The site on this target, a cyclophilin-like domain-containing protein from Actinomycetes, poses a mixed chemical problem. Greasy surfaces made by aromatic rings and prolines lie beside acidic side chains and an exposed stretch of polar backbone. A binder has to cover the first without leaving the hydrogen-bonding groups of the others unsatisfied. The binder here is an antibody Fv, made of a heavy chain (VH) and a light chain (VL). All structures and outcomes were computed, not measured by experiment, so whether any of these designs really binds is unknown.

Target sequence: MRIQISIGGERLTATLSEGAAVRDLVAQLPVTVYMVDHGQFEKTGRLPSPLSREGQPDGADPDVGDVGYYAPGNDLVLYYGDQSYFPGIVILGRLDGDAAQRLARLDGPVRARVEARDD

Starting design: VH: QVQLQQSGAELVRPGTSVKVSCKASGYTSTSEIIQWIKQRPGQGLEWIGVILLDFDASDYNANFKGKATLTADKSSSIVYMQLSSLTSDDSAVYFCARGSPYPYSPLEYWGQGTTLTVSS VL: DVVMTQTPLSLPVSLGDQASISCSSSQSLLGSNGNNYLHWYLQKPGQSPKLLIYKASNRASGVPDRFSGSGSGTYFTLKISRVEAEDLGVYFCSQYYTYRFTFGGGTKLEIK

Predicted complex (target, then binder):
Amino acid sequence: MRIQISIGGERLTATLSEGAAVRDLVAQLPVTVYMVDHGQFEKTGRLPSPLSREGQPDGADPDVGDVGYYAPGNDLVLYYGDQSYFPGIVILGRLDGDAAQRLARLDGPVRARVEARDD
Amino acid sequence: QVQLQQSGAELVRPGTSVKVSCKASGYTSTSEIIQWIKQRPGQGLEWIGVILLDFDASDYNANFKGKATLTADKSSSIVYMQLSSLTSDDSAVYFCARGSPYPYSPLEYWGQGTTLTVSS
Amino acid sequence: DVVMTQTPLSLPVSLGDQASISCSSSQSLLGSNGNNYLHWYLQKPGQSPKLLIYKASNRASGVPDRFSGSGSGTYFTLKISRVEAEDLGVYFCSQYYTYRFTFGGGTKLEIK
Repeated sequence: MRIQISIGGERLTATLSEGAAVRDLVAQLPVTVYMVDHGQFEKTGRLPSPLSREGQPDGADPDVGDVGYYAPGNDLVLYYGDQSYFPGIVILGRLDGDAAQRLARLDGPVRARVEARDD
Repeated sequence: QVQLQQSGAELVRPGTSVKVSCKASGYTSTSEIIQWIKQRPGQGLEWIGVILLDFDASDYNANFKGKATLTADKSSSIVYMQLSSLTSDDSAVYFCARGSPYPYSPLEYWGQGTTLTVSS
Repeated sequence: DVVMTQTPLSLPVSLGDQASISCSSSQSLLGSNGNNYLHWYLQKPGQSPKLLIYKASNRASGVPDRFSGSGSGTYFTLKISRVEAEDLGVYFCSQYYTYRFTFGGGTKLEIK
């Protein structure tokens, strides 16, 4: 399953895994998410509705380029820096190509439009 | 107003276990991140671990894996820390603390502390 | 883990003195957003720690303007322009730049 993320004049794509969390995300698309930076690791913004954590571990250790969900904040997370394990993180998929590097150069805060792609 | 109320002081024998509670109250969201911190007499602060109240999911400082176990009772908004195989090194004041539901946030609210004395 | 080093360990002062406390970190605490994830806490005798300064230079609510924080990256300073009796206690720096809190060893501010 692929999505497009239009953010700060960039058009990024990501490839999402399978599972209840991803199905819940796709069911909300298209969305516009107001994103801010946290540290030098991630852009994060609140989703309209929560995602299921069914079949997911208690947390995750995100890597550069991960597309994540932070359950306590109900946030979509785009990782452009390497981070350690934290409970409540769900990994949804990966940003394609050099998207993480392009994301890291965007000044925040910034709006992101997220939409499904069927290609 | 946010409050963290901890259980009272404990005097226990070496080799036993103890369970300390921290009750969150006020107008806070149920999506709480509760941190636990140890302070030995005359010493600094040491982070024990973190628990997400709503999700009963936790992580620990490597120094406390096997020593501390964090659990939550979401319905009562209480977090518990169990300390096992107690020794005199475990004698300390233990705090629960919180900030926003995000990492990176400072610890704005602190419980009053629970003094643990382990004596033979 | 990120190691936090405070100096001095003890800082005797007279009331009305200026005080300065240093904190260094084993890695940069400066995020890409320009924030330094370094915080200062004050623990008065017999009390829990209380947040004093967050993100290196921002005073927490109710903190007097005689407290100021500065620094970036790996080196930070807390200054008190005129020490008052209510300022006595132990000061801790901490980082929450990674998901794992670490604290400096503390600086005891006390009367000469």

Residues are numbered sequentially along each chain, not by an antibody scheme. In the starting model, VH covered the target's Pro72, Phe86 and Pro87 with Val50 and Leu52, while Phe55 lay against Arg53, Ala71 and Pro72. In CDR-H3, Tyr102 and Tyr104 combined ring contacts with hydrogen bonds to the target's acids. VL approached Gly39 with Ser32 and Tyr37, and Phe41 and its surroundings with Tyr97 and Tyr99. Each mutant below was compared with the best design so far, which at first was this one.

## Trial 1: VH Tyr102Ser + VL Tyr37Arg

The mutant VH Tyr102Ser + VL Tyr37Arg is expected to be a far weaker binder, so the start was kept. VH Tyr102, in CDR-H3, had contacted the target's Tyr70, Gly73 and Asp75 and hydrogen-bonded to Asp75. VL Tyr37, in CDR-L1, had lain against Gly39 and hydrogen-bonded to its backbone. The model could not place the mutant reliably, so its new contacts are unknown. Losing two aromatic rings at once probably hurt, but the pair cannot show which mutation mattered more.

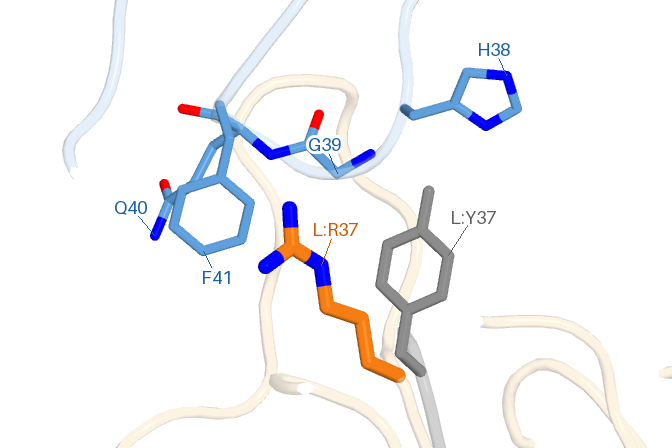
VL Tyr37Arg laid onto the earlier design's pose, with the old side chain in gray, the new one in orange and the target's His38, Gly39, Gln40 and Phe41 in blue. Dashes in these pictures mark polar contacts in a single prediction; some don't hold up in repeat predictions, and the text doesn't count them.

## Trial 2: VH Phe55Leu + VH Pro101Lys

VH Phe55Leu + VH Pro101Lys is strongly disfavored by the calculation, and the best design so far did not change. In CDR-H2, Phe55 had covered the target's Arg53, Ala71 and Pro72. In CDR-H3, Pro101 had offered a backbone hydrogen bond to Tyr70. No trustworthy arrangement of the mutant on the target emerged. One possible reason is that lysine put a long, charged chain where a compact proline had been, though the blame cannot be divided between the two mutations.

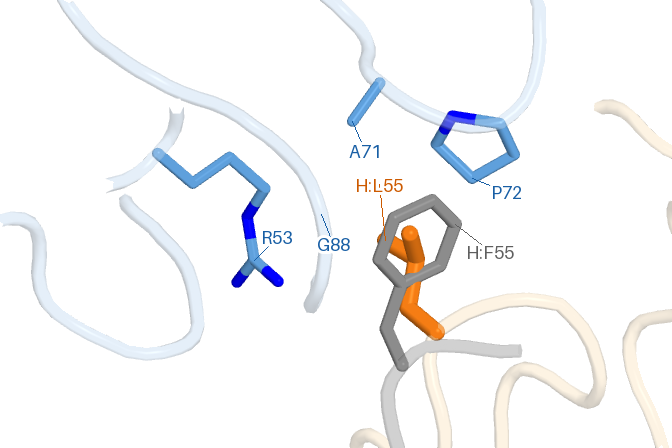
VH Phe55Leu beside the target's Arg53, Ala71, Pro72 and Gly88.

## Trial 3: VL Gly31Leu + VL Tyr99Val

With VL Gly31Leu + VL Tyr99Val, predicted binding is greatly reduced, and the mutant was dropped. Gly31, in CDR-L1, had only grazed the target's Gly39 and Gln40. Tyr99, in CDR-L3, had done much more, spreading over Gln83, Ser84, Tyr85, Phe86 and Ile89. The predicted placement was too uncertain to read new contacts from. Valine has neither the ring nor the hydroxyl of tyrosine, which is a likely part of the loss, but the leucine may have contributed too.

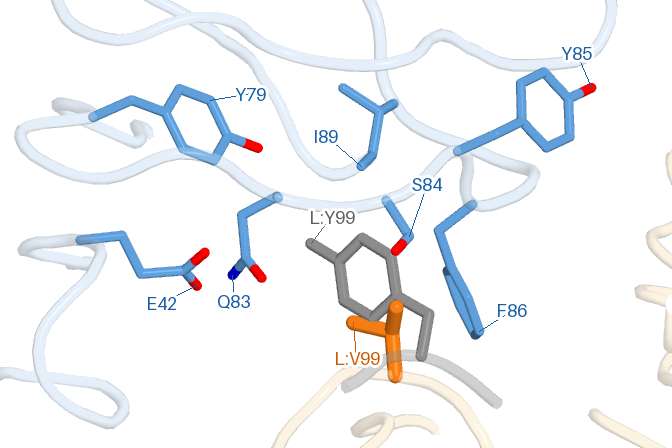
VL Tyr99Val among the target's Glu42, Tyr79, Gln83, Ser84, Tyr85, Phe86 and Ile89.

## Trial 4: VH Ile33Phe + VH Leu52Tyr

The calculation expects VH Ile33Phe + VH Leu52Tyr to be a much weaker binder, so the start remained the best design so far. Ile33, in CDR-H1, had made slight contact with the target's Tyr70, while Leu52, in CDR-H2, had rested on Pro72 and Pro87. Both mutations brought in a larger, aromatic side chain. The extra bulk may not have fitted, but without a dependable pose this stays a guess, and the two effects cannot be separated.

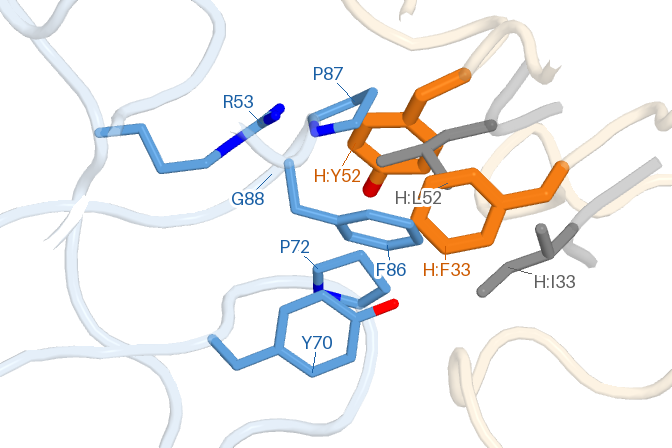
VH Leu52Tyr and VH Ile33Phe near the target's Arg53, Tyr70, Pro72, Phe86, Pro87 and Gly88.

## Trial 5: VH Ser31Met + VH Ser58Tyr

VH Ser31Met + VH Ser58Tyr is predicted to weaken binding by a large margin and was not carried forward. Ser31, in CDR-H1, had sat against the target's Pro72, and Ser58, in CDR-H2, had lightly touched Pro87. Each small polar residue gave way to a much bigger one. Size may again have been the difficulty, although the modelled complex was too unsettled to show where either new side chain went.

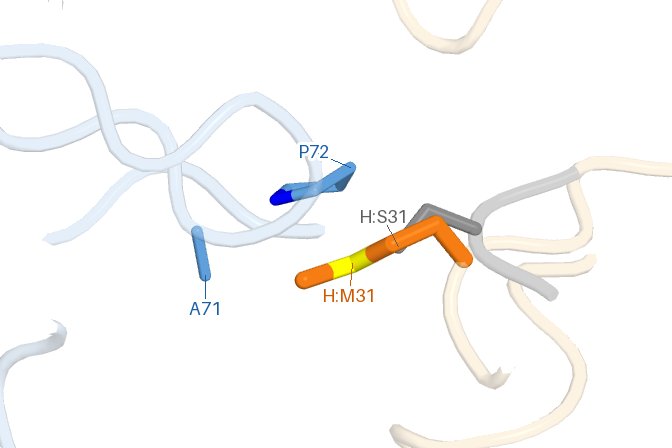
VH Ser31Met next to the target's Ala71 and Pro72.

## Trial 6: VH Phe55Trp + VL Thr98Val

For VH Phe55Trp + VL Thr98Val, predicted binding is far worse, and the best design so far stood. VH Phe55 had contacted the target's Arg53, Ala71 and Pro72. VL Thr98, in CDR-L3, had come only marginally close to Gln83. Tryptophan is larger than phenylalanine and may have been too big for the space, while valine gives up threonine's hydroxyl. The mutant's position on the target could not be predicted with confidence, so neither mutation can be singled out.

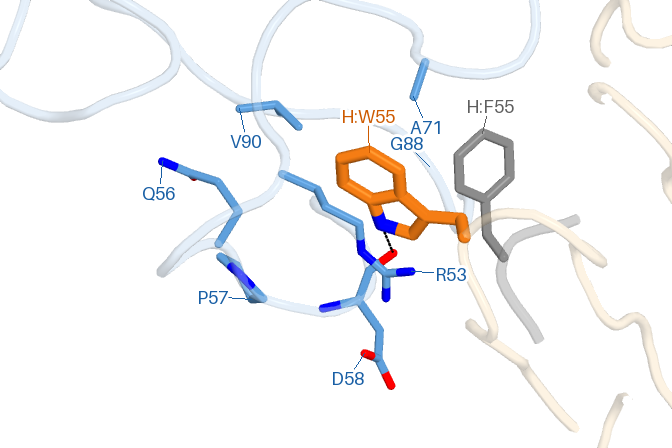
VH Phe55Trp near the target's Arg53, Gln56, Pro57, Asp58, Ala71, Gly88 and Val90.

## Trial 7: VL Ser32Thr

Predicted binding is essentially unchanged by VL Ser32Thr, and serine was kept. This CDR-L1 side chain had hydrogen-bonded to the backbone of the target's Gly39 and to Tyr80. Threonine kept both bonds, as its hydroxyl would allow. It also gained a hydrogen bond to Asp37, a backbone-to-backbone bond with Gly39 and contact with Gln40. These modelled additions brought no predicted advantage, and the contacts do not say why.

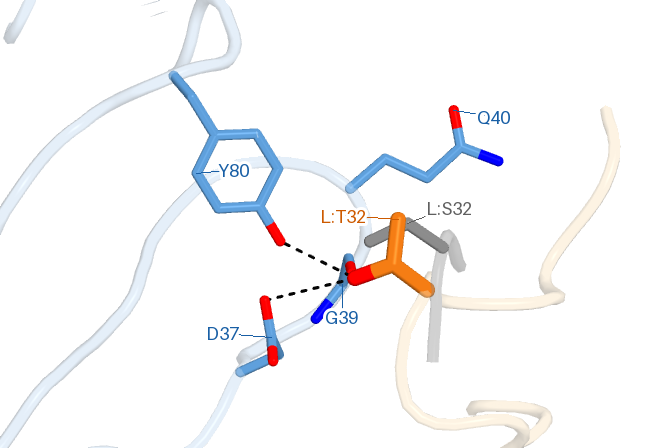
VL Ser32Thr facing the target's Asp37, Gly39, Gln40 and Tyr80.

## Trial 8: VL Tyr97Met

VL Tyr97Met is expected to be a stronger binder, and it became the best design so far. Tyr97, in CDR-L3, had touched only the target's Phe41. Met97 reached Gly39 and Gln40 as well as Phe41, and its backbone hydrogen-bonded to Gln83. Nearby, VL Tyr99 gained a hydrogen bond to Glu42. Methionine's flexible, nonpolar chain probably followed this part of the surface better than the rigid ring did.

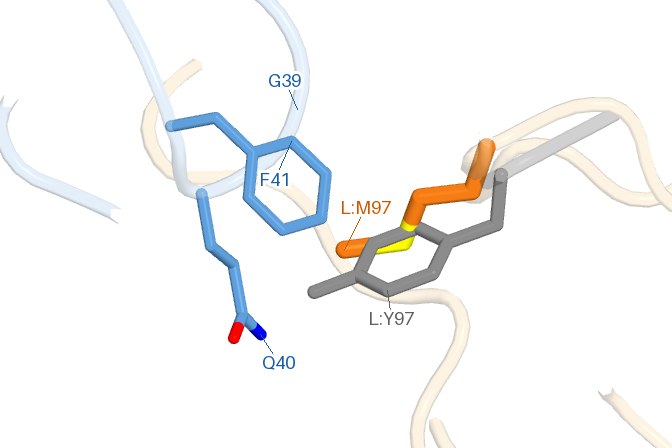
VL Tyr97Met against the target's Gly39, Gln40 and Phe41.

## Trial 9: VH Ser31Asn

The calculation finds no real difference for VH Ser31Asn, so Ser31 stayed, in the design that now carried VL Met97. Serine had rested against the target's Pro72. Asparagine did the same, and its side chain added a hydrogen bond to the Pro72 backbone. One more polar contact at this spot evidently counted for little in the prediction.

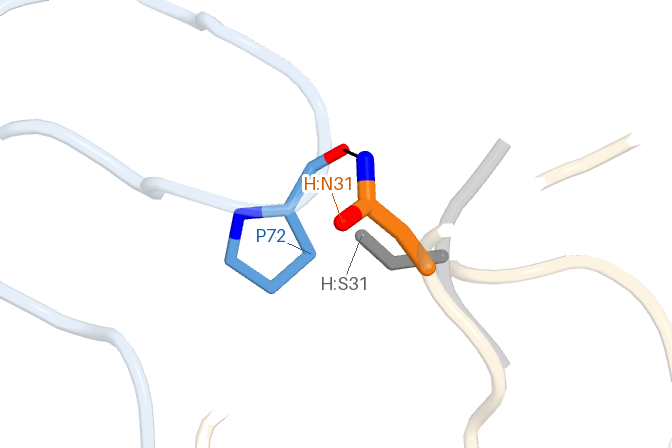
VH Ser31Asn at the target's Pro72.

## Trial 10: VH Ser58Tyr + VH Asp59Glu

VH Ser58Tyr + VH Asp59Glu is predicted to bind more weakly, and neither mutation was kept. Both residues are in CDR-H2. Ser58 had brushed the target's Tyr85 and Pro87, and Tyr58 did no more than that despite its size. Asp59 had lain against Tyr85, and so did Glu59, which has the same charge on a longer chain. The listed contacts hardly changed, so they do not explain the loss.

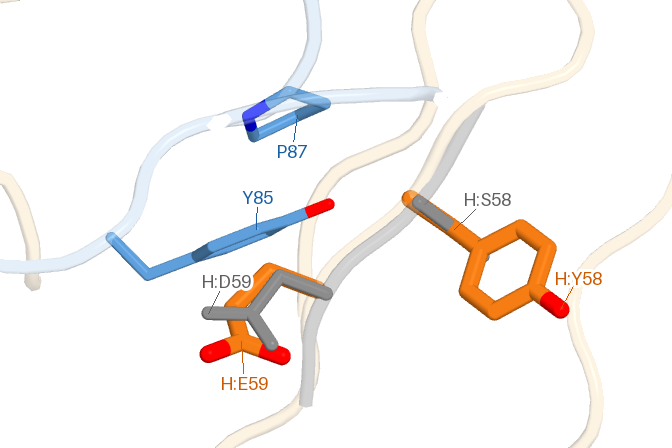
VH Asp59Glu and VH Ser58Tyr beside the target's Tyr85 and Pro87.

## Trial 11: VH Val50Met + VL Tyr37Leu

VH Val50Met + VL Tyr37Leu is heavily disfavored by the calculation, leaving the design with VL Met97 in place. VH Val50, in CDR-H2, had contacted the target's Phe86 and Pro87. VL Tyr37 had lain on Gly39 and hydrogen-bonded to its backbone. Leucine has no hydroxyl and cannot make that side-chain bond, which may account for part of the drop. The mutant had no reliable predicted pose, and the share due to Val50Met is unknown.

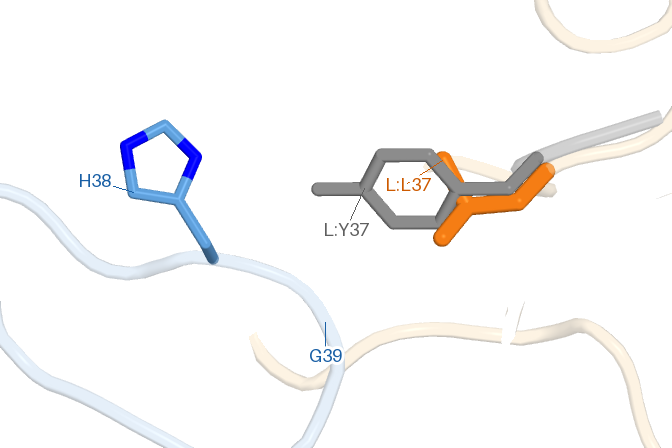
VL Tyr37Leu laid onto the earlier design's pose, near the target's His38 and Gly39.

## Trial 12: VH Phe55Val

VH Phe55Val, tested alone, is predicted to weaken binding, and Phe55 was retained. The phenylalanine had contacted the target's Arg53, Ala71 and Pro72, whereas the valine kept only Arg53. Valine is probably too short to cover the rest of this patch.

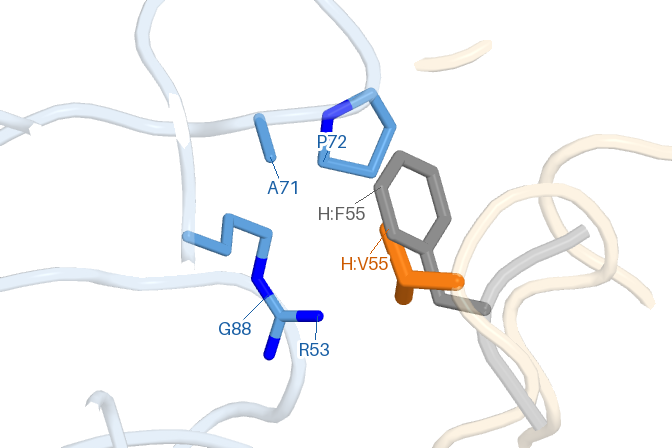
VH Phe55Val by the target's Arg53, Ala71, Pro72 and Gly88.

## Trial 13: VH Phe55Leu + VH Pro101Asn

VH Phe55Leu + VH Pro101Asn is predicted to bind more tightly, and both mutations were carried forward alongside VL Met97. Leu55 kept contact with the target's Arg53 and Pro72 but lost Ala71. Asn101 preserved the backbone hydrogen bond to Tyr70, and its side chain added one to the backbone of Pro72. VH Tyr102 also gained contact with Asp75. Asparagine's polar side chain, which proline lacks, is a plausible source of the gain, though Leu55 arrived with it. Trial 2 had paired the same leucine with Lys101, in a design without VL Met97, so leucine itself need not have been the fault there.

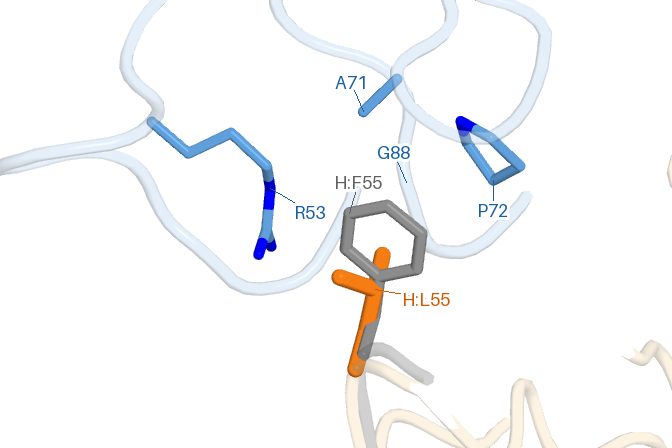
VH Phe55Leu over the target's Arg53, Ala71, Pro72 and Gly88.

## Trial 14: VH Ile33Val + VL Asn35Glu

With VH Ile33Val + VL Asn35Glu, predicted binding is improved, and the mutant became the best design so far. Ile33 had rested on the target's Phe86, while the slightly smaller Val33 only skimmed Tyr70 and Phe86. VL residue 35, in CDR-L1, had no steady contact with the target either as asparagine or as glutamate. The contacts therefore do not explain the gain, and it cannot be assigned to either mutation.

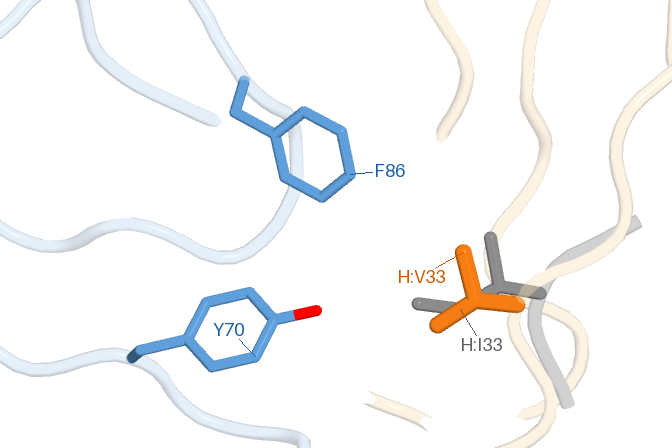
VH Ile33Val near the target's Tyr70 and Phe86.

## The final design

The mutant from trial 14 is the overall best, and it is expected to be a far stronger binder than the start. It combines VH Ile33Val, Phe55Leu and Pro101Asn with VL Asn35Glu and Tyr97Met.

Final design: VH: QVQLQQSGAELVRPGTSVKVSCKASGYTSTSEVIQWIKQRPGQGLEWIGVILLDLDASDYNANFKGKATLTADKSSSIVYMQLSSLTSDDSAVYFCARGSNYPYSPLEYWGQGTTLTVSS VL: DVVMTQTPLSLPVSLGDQASISCSSSQSLLGSNGENYLHWYLQKPGQSPKLLIYKASNRASGVPDRFSGSGSGTYFTLKISRVEAEDLGVYFCSQYMTYRFTFGGGTKLEIK

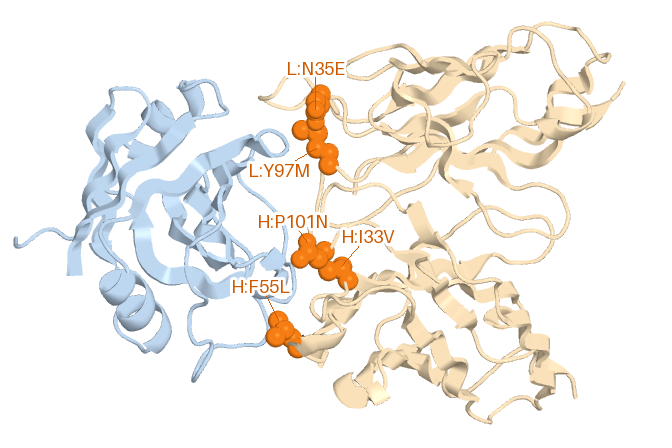
The whole final complex, with the target in pale blue, the binder in pale orange and the side chains that differ from the start as orange spheres.

## What this target wants from a binder

The predictions favor a nonpolar VH surface over the target's Pro72, Phe86 and Pro87, supplied by Val50 and Leu52. At VH 55, next to Arg53 and Pro72, they favor a mid-sized to large nonpolar side chain. Phenylalanine and leucine both served, valine alone was too little, and tryptophan failed in a pair. At VH 101, asparagine looks promising because it can hydrogen-bond to the Pro72 backbone, though it was tested only together with Leu55.

Tyrosines seem best left at VH 102 and VL 37 and 99, where they join ring contacts to hydrogen bonds. Every mutant that replaced one did far worse, but always with a second mutation present. VH Tyr104, never varied, makes similar contacts with His38, Phe41, Glu42 and Gln83. VL 32 wants a small hydroxyl side chain for Gly39 and Tyr80, and serine or threonine will do. VL 97 favors flexible, nonpolar methionine, the clearest single gain.

The predictions advise caution with added bulk at VH 31, 33, 52 and 58. Small polar residues were enough at 31, and tyrosine at 58 appeared in two losing pairs. They also show that a longer list of contacts does not guarantee tighter predicted binding, and that a gain can come without any visible new contact.